The target was a BIG2 domain-containing protein, of which this sequence may be a single domain: MTRKLKLYSNDEVVASAEGDGRVNVSLSGLEPATTYPKGKYKVAFEENGKESEKVDVPEFTTNSILITSISFVPESKTISNGTNEQLEPNISPSTATDKSLSYVSNAPETVSVDENTGVINALQTGEAVITATTKDGSNKTAQITITVE

The starting design was a 92-residue minibinder: DKHVYPNMFFIIEADGVIFIAIIDKQKLTATTVAVPKEEAETPDDIIKIISEEFKAKFISSEKAKDENGKDIIIFTFEDEDGNILIFKYHPN

Predicted starting complex, target first:
């Protein structure tokens, strides 16, 4: 006896499978950090051309995607006195839910940095190390050395 | 810690069929398994189905309460890659 298991979203079949006895169907690509209300997804089975009543999937909430690494490439840079620049660290994975960072300069009199935006200003000749830190609880950091000429 | 439960499942009966919906909240997947009611009558049946469908080894079960104070069972499995799978079972 063949059964067809159907997964619905918004009254459309978004996944299905057929089998004899135990049947499973999978759906990937759910959104991270998202609450799906009861009935957003429904399940039904079909046997001998007849579909059962659709049954609501209970409410569920997906997890956020945490940052696994952060880096500067290159890890050092020379800029002219009096310039400003946007730091652009690499963040992995690109799908991380909250990619916001905090920034600090070890020598703000030489190179200042906006704590929230990562915009640096070269203020005098010398060297500074800028540290970017994740805010999503992953506790990742990266550093770039800025040399002002 | 409640965010260490990356899976959620529920069991629904309709027309002599048991639906087991498994949400992997971390991998962002949803899997639904349909089995004849006769094959999913006990918690041990549910454990066997999960073990077979996810190729996972049953580790333990633990009695707990949900946020509304209702009894639940928390199942812990380990998959072939060594990942810990945690399922919250409402026995009714």
């Amino acid at each position: 006896m063949t059964r067809k298991l159907k997964l619905y979203s918004n009254d459309e079949v978004v996944a299905s499978a057929e089998g004899d006895g135990r049947v499973n169907v999978s759906l990937s690509g759910l959104e991270p950090a998202t609450t799906y209300p009861k009935g957003k997804y429904k399940v039904a089975f079909e046997e001998n051309g007849k579909e059962s009543e659709k049954v609501d999937v209970p409410e569920f909430t997906t997890n956020s995607i945490l940052i696994t690494s952060i880096s500067f490439v290159p890890e050092s840079k020379t800029i002219s006195n009096g310039t400003n620049e946007q730091l652009e660290p690499n963040i992995s994975p690109s799908t991380a839910t909250d990619k916001s960072l905090s920034y600090v300069s070890n020598a703000p009199e030489t190179v200042s940095v906006d704590e929230n935006t990562g915009v640096i200003n070269a203020l005098q000749t010398g060297e500074a190390v800028i540290t970017a830190t994740t805010k999503d609880g992953s506790n990742k950091t990266a550093q770039i050395t800025i040399t002002v000429e | 810690d409640k965010h260490v439960y990356p899976n959620m499942f529920f069991i629904i009966e309709a027309d002599g069929v048991i639906f087991i919906a498994i949400i992997d909240k971390q991998k962002l997947t949803a899997t639904t398994v349909a089995v004849p009611k006769e094959e999913a009558e006990t918690p041990d049946d549910i454990i066997k189905i999960i073990s077979e469908e996810f190729k996972a080894k049953f580790i333990s079960s633990e009695k707990a309460k949900d946020e509304n104070g209702k009894d639940i069972i928390i199942f812990t499995f380990e998959d072939e890659d060594g990942n810990i799978l945690i399922f919250k079972y409402h026995p009714n």

The site lay mostly on the target's β-strands. The binder's third strand paired with the target through backbone hydrogen bonds, running from target V23 to the loop at G29 and L30. Side chains from the binder's strands covered a nonpolar surface that included target L5, V43, F45, V55, V57 and F60, while a binder helix met target R22 and N24.

All structures were predicted, and every verdict on binding was computed from them rather than measured. Each candidate was built on, and compared with, the best design so far, called the working design.

## Candidate 1: F10→Y and P36→V

Binder F10, on the first strand, rested against target V57 and P58, and P36, on the third, lay against target R3. Changing them to tyrosine and valine was expected to reduce affinity greatly, so the starting design stayed.

No reliable pose emerged. Tyrosine may have pushed a hydroxyl into nonpolar surroundings, or losing proline's ring may have altered the backbone, but the effects could not be separated.

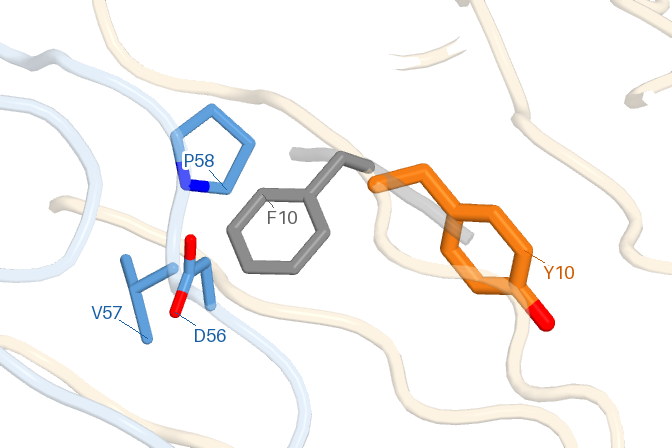
F10→Y beside target D56, V57 and P58, with the old side chain gray, the new one orange and the target's residues blue. In every panel, a dashed line is a polar contact in that particular model; a bond that most other predictions lack is treated as absent in the text.

## Candidate 2: L28→V

Binder L28, on the third strand, made backbone hydrogen bonds with target G29 and L30 and nestled among target L30, E31, P32, T62 and I65. With valine there, the candidate scored far below the working design and was dropped.

The complex could not be modelled with confidence. Valine is nonpolar too, but it is shorter and branches nearer the backbone, so this pocket probably needed leucine's reach and shape.

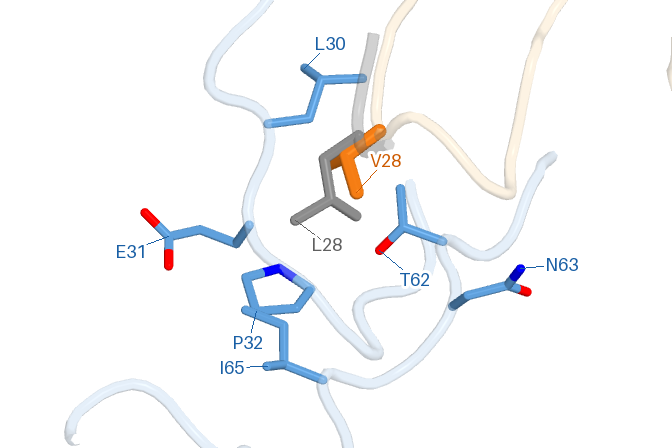
L28→V among target L30, E31, P32, T62, N63 and I65.

## Candidate 3: T31→S and I49→L

On the binder's third strand, T31 hydrogen-bonded to target S26, and on the helix, I49 leaned on target R22. The two conservative mutations together were expected to reduce affinity and were not kept.

S31 and L49 retained the same partners, so the contacts did not explain the decline. Both mutations removed β-branching, a fork at the first side-chain carbon, which may have changed local packing.

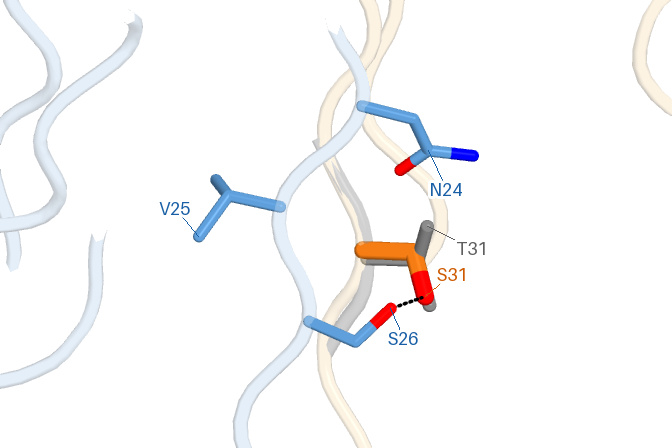
T31→S opposite target N24, V25 and S26.

## Candidate 4: L28→N and P36→V

Asparagine replaced binder L28 in the pocket around target L30, P32 and T62, and valine replaced binder P36 next to target R3. This candidate fell far below the working design in score and was discarded.

Its pose was too uncertain to read. A polar amide would be a poor substitute for leucine's nonpolar packing, which fits the sensitivity seen with L28→V, although P36→V may also have contributed.

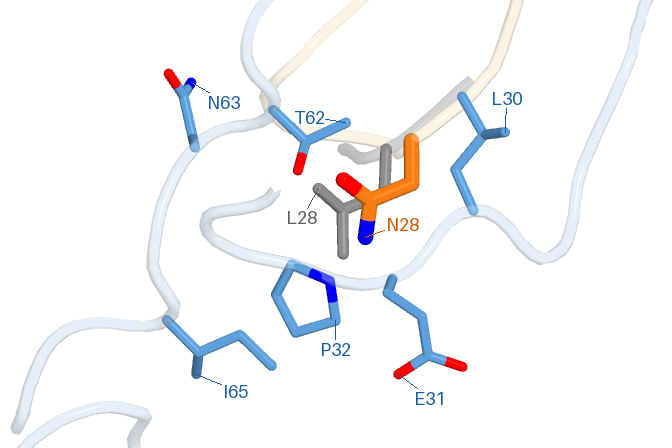
L28→N with target L30, E31, P32, T62, N63 and I65.

## Candidate 5: I12→T

Binder I12, on the first strand, touched target V55. Threonine in its place scored about level with the working design, which remained unchanged.

T12 still met V55. Threonine keeps a methyl group and the branched shape, which was apparently enough for this modest contact.

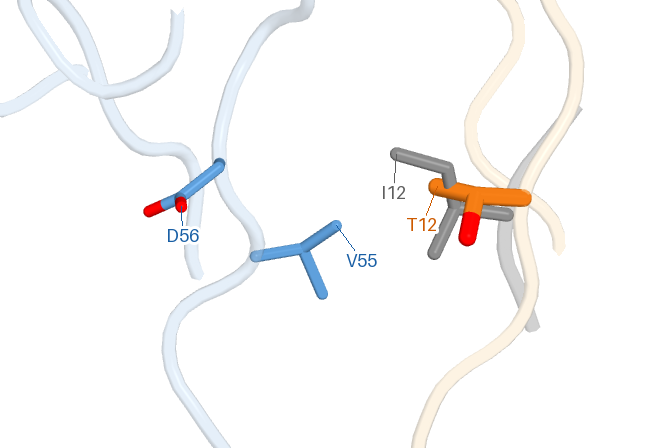
I12→T next to target V55 and D56.

## Candidate 6: T32→I

Binder T32, midway along the third strand, faced target L5 and V43 and made a backbone hydrogen bond with target V25. The mutation to isoleucine was expected to enhance affinity, and this candidate became the working design.

I32 kept all those contacts. Elsewhere, binder M8 reached target P58 and E59 and binder P36 reached target F45, while binder V33 lost target R22. Isoleucine probably helped by replacing a hydroxyl with hydrocarbon in a nonpolar spot while preserving the β-branching that suits a strand.

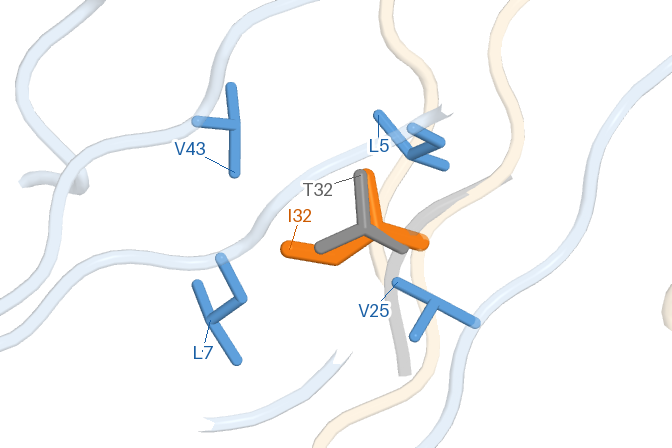
T32→I among target L5, L7, V25 and V43.

## Candidate 7: I32→L

The new binder I32, lying against target L5 and V43, was exchanged for its isomer leucine. The result scored below the working design, so isoleucine stayed.

L32 held on to target V43 and the backbone bond, and it touched target L7 and V25, but it left L5. Binder M8 also lost target P58 and E59, and binder F10 lost target V57. Since the isomers are similarly hydrophobic, shape was the likely difference.

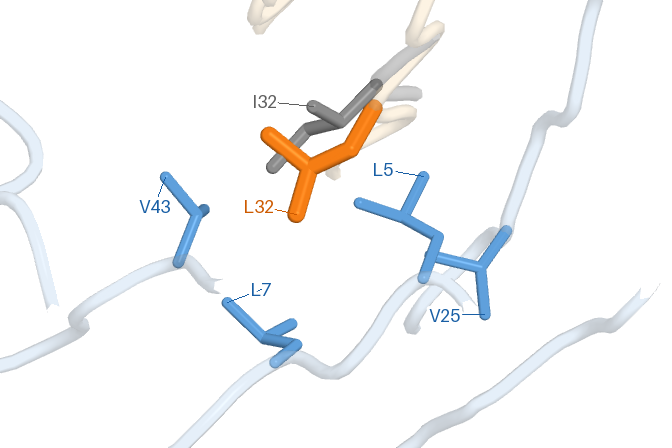
I32→L with target L5, L7, V25 and V43.

## Candidate 8: F19→L and I23→A

Both positions were on the binder's second strand, where F19 spread across target L5, V43, A44, F45 and V55, and I23 touched target F60. Shrinking them was expected to reduce affinity, and neither mutation was carried forward.

L19 reached only V43, and A23 made no lasting contact. Binder M8 drew away from target P58 and E59, and binder K25 from target T61. The smaller side chains probably left the nonpolar surface poorly covered, though the share of each was unknown.

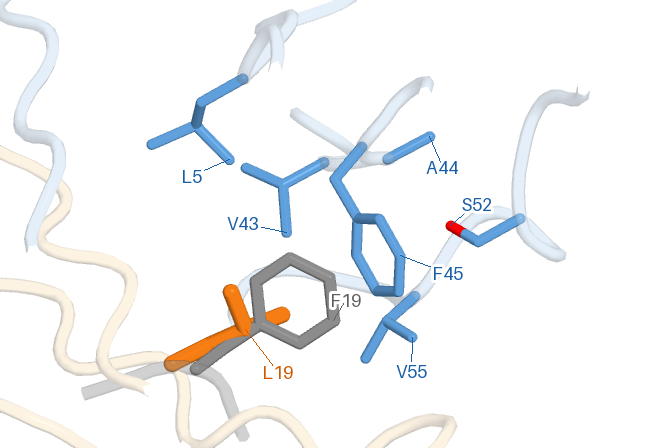
F19→L over target L5, V43, A44, F45, S52 and V55.

## Candidate 9: V33→I and P36→E

Along the binder's third strand, V33 touched target N24, and P36 touched target R3 and F45. With isoleucine and glutamate installed, predicted affinity was essentially unchanged, and the working design stood.

I33 added target R22, and E36 formed a salt bridge with R3 but no longer met F45. Binder M8 and F10 lost some packing along target V57 to E59. Gains and losses may have cancelled, and exposed salt bridges often add little because water competes for the charges.

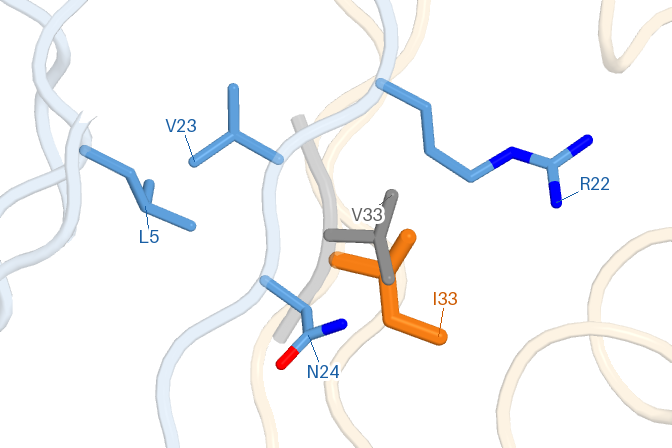
V33→I near target L5, R22, V23 and N24.

## Candidate 10: H3→N and I12→M

On the binder's first strand, H3 had no consistent partner on the target, while I12 touched target V55. The candidate with asparagine and methionine scored above the working design and replaced it.

N3 made no consistent contact either, and M12 still met V55. The changes lay elsewhere: binder F10 traded target V57 for F60, binder I32 and V33 gained target V25 and R22 respectively, and binder M8 lost target P58 and E59. Flexible methionine may have let the surfaces settle differently, but neither mutation could be credited alone.

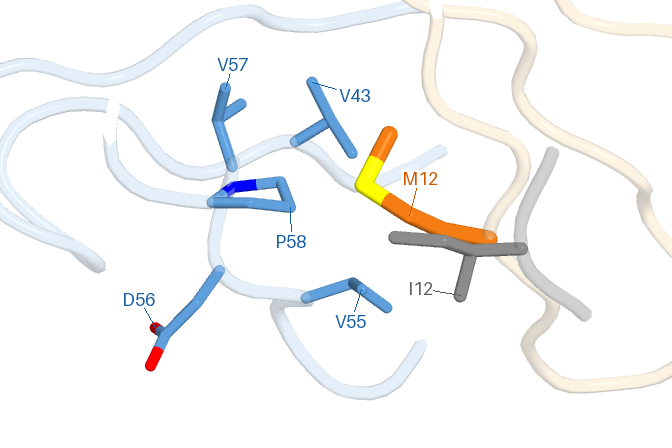
I12→M beside target V43, V55, D56, V57 and P58.

## Candidate 11: V4→Q and E53→D

Binder V4, on the first strand, had no regular contact with the target. Binder E53, on the helix, lay along target R22, formed a salt bridge with it and hydrogen-bonded to target N24. The pair of mutations scored much like the working design and was not adopted.

Q4 stayed clear of the target. The shorter D53 kept only the salt bridge, suggesting that charge mattered more here than the extra reach.

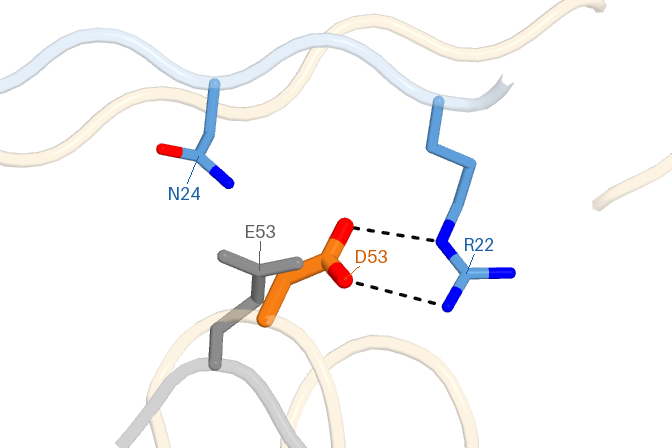
Binder E53→D facing target R22 and N24.

## Candidate 12: I23→F

Binder I23, the second-strand residue against target F60, was enlarged to phenylalanine. A reduction in affinity was expected from this change, so it was set aside.

F23 touched target V57 as well as F60, but binder F10 lost F60, and binder L28 lost its backbone hydrogen bond with target G29. The ring probably crowded its neighbours, gaining a contact at the expense of more useful ones.

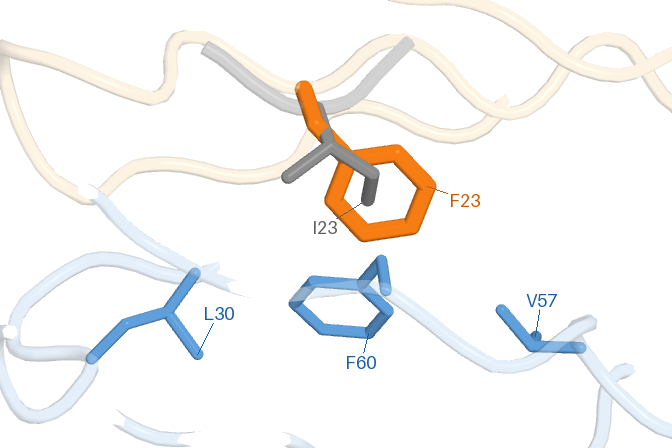
I23→F with target L30, V57 and F60.

## Candidate 13: P36→K and E52→S

In the working design, binder P36 only grazed target R3 and G21, and binder E52, on the helix, formed a salt bridge with target R22. Lysine and serine left the expected affinity about where it was, and the working design was retained.

K36 lay against R3 despite their shared positive charge, and S52 hydrogen-bonded to R22. Since candidates with either charge at position 36 had held level, this edge of the site seemed fairly indifferent to charge, although both carried a second mutation.

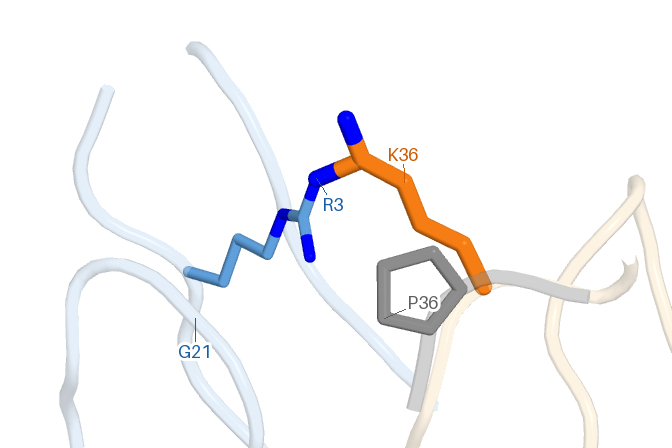
P36→K next to target R3 and G21.

## Candidate 14: A14→H and A30→L

Binder A14, on the first strand, only brushed target E53 and V55. Binder A30, on the third, offered just a backbone hydrogen bond with target L27. Enlarging both was expected to enhance affinity, and the candidate took over as the working design.

H14 settled against target E53 and V55, while binder L30 kept the backbone bond and reached target L7 and Y41. Binder M12 gained target V57 and binder K25 hydrogen-bonded to target T61, although binder D15 lost target S52 and E53, and binder F19 lost target A44. The larger side chains likely filled space that alanine had left empty, but their separate contributions were untested.

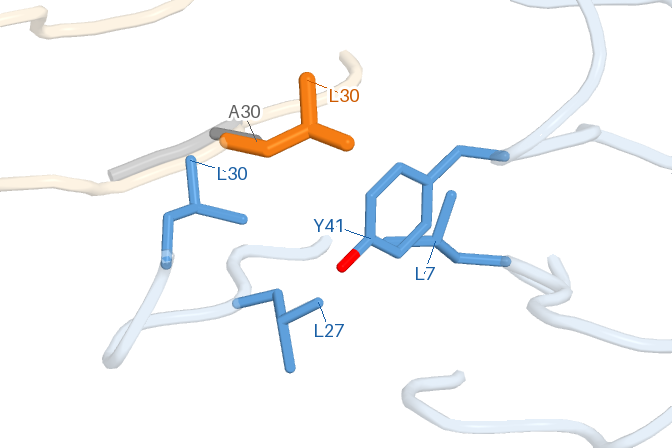
Binder A30→L among target L7, L27, L30 and Y41.

## Candidate 15: V4→Q and Y5→T

Neither V4 nor Y5, on the binder's first strand, touched the target consistently. With glutamine and threonine, the candidate scored below the working design and was not kept.

Q4 skimmed target N63 and L66, and T5 skimmed N63. Meanwhile, binder F10 lost target F60, binder M12 lost target V57, and binder K25 lost its hydrogen bond to the backbone of target T61. The effect was probably indirect, through the seating of the strand. V4→Q had been tolerated in an earlier pairing, which cast suspicion on Y5→T without isolating it.

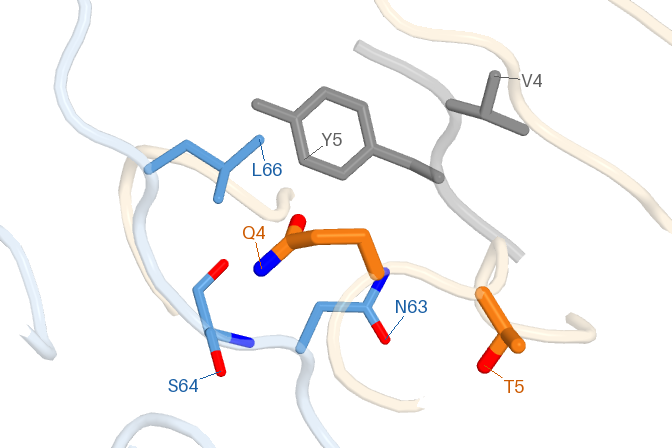
V4→Q and Y5→T near target N63, S64 and L66, with the old binder laid onto the new pose.

## The resulting design

The best design overall was candidate 14, which carried H3→N, I12→M, A14→H, A30→L and T32→I. It scored far above the starting design, and its interface was predicted with confidence.

Its sequence was: DKNVYPNMFFIMEHDGVIFIAIIDKQKLTLTIVAVPKEEAETPDDIIKIISEEFKAKFISSEKAKDENGKDIIIFTFEDEDGNILIFKYHPN

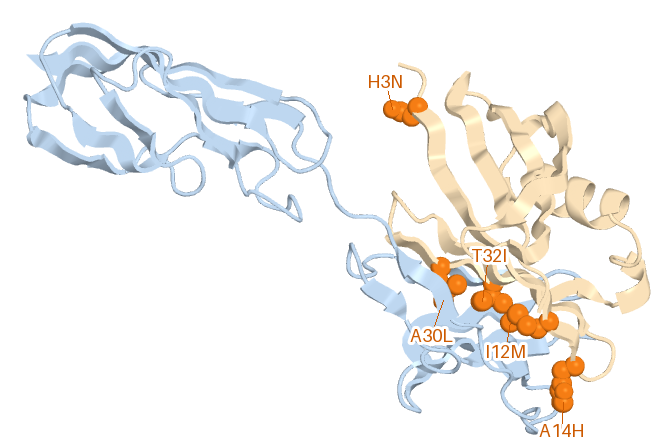
The whole final complex, with the target pale blue, the binder pale orange and the side chains that differ from the start as orange spheres.

## What the target wanted

The predictions favored a binder strand paired with the target's backbone and anchored by well-fitted nonpolar side chains. These were leucine at binder position 28, in the pocket by target L30, P32 and T62, and isoleucine at 32, against target L5, V25 and V43. Leucine at 30, reaching target L7 and Y41, was favored in combination with histidine at 14, against target E53 and V55.

Alongside that strand, the preferred design covered target L5, V43 and F45 with binder F19, and target V55 to F60 with binder M8, F10, M12 and I23. Binder K25 and T31 supplied hydrogen bonds to target T61 and S26. The helix met target R22 with acidic residues at 52 and 53, although these positions, like 36, appeared to allow some variation.

The predictions argued against a shorter or polar residue at binder position 28, leucine at 32, an aromatic ring at 23, and shrinking 19 and 23 together. They also disfavored F10→Y with P36→V, T31→S with I49→L, and V4→Q with Y5→T. Overall, they favored filling open space with side chains of matching shape while leaving the backbone pairing and neighbouring contacts intact.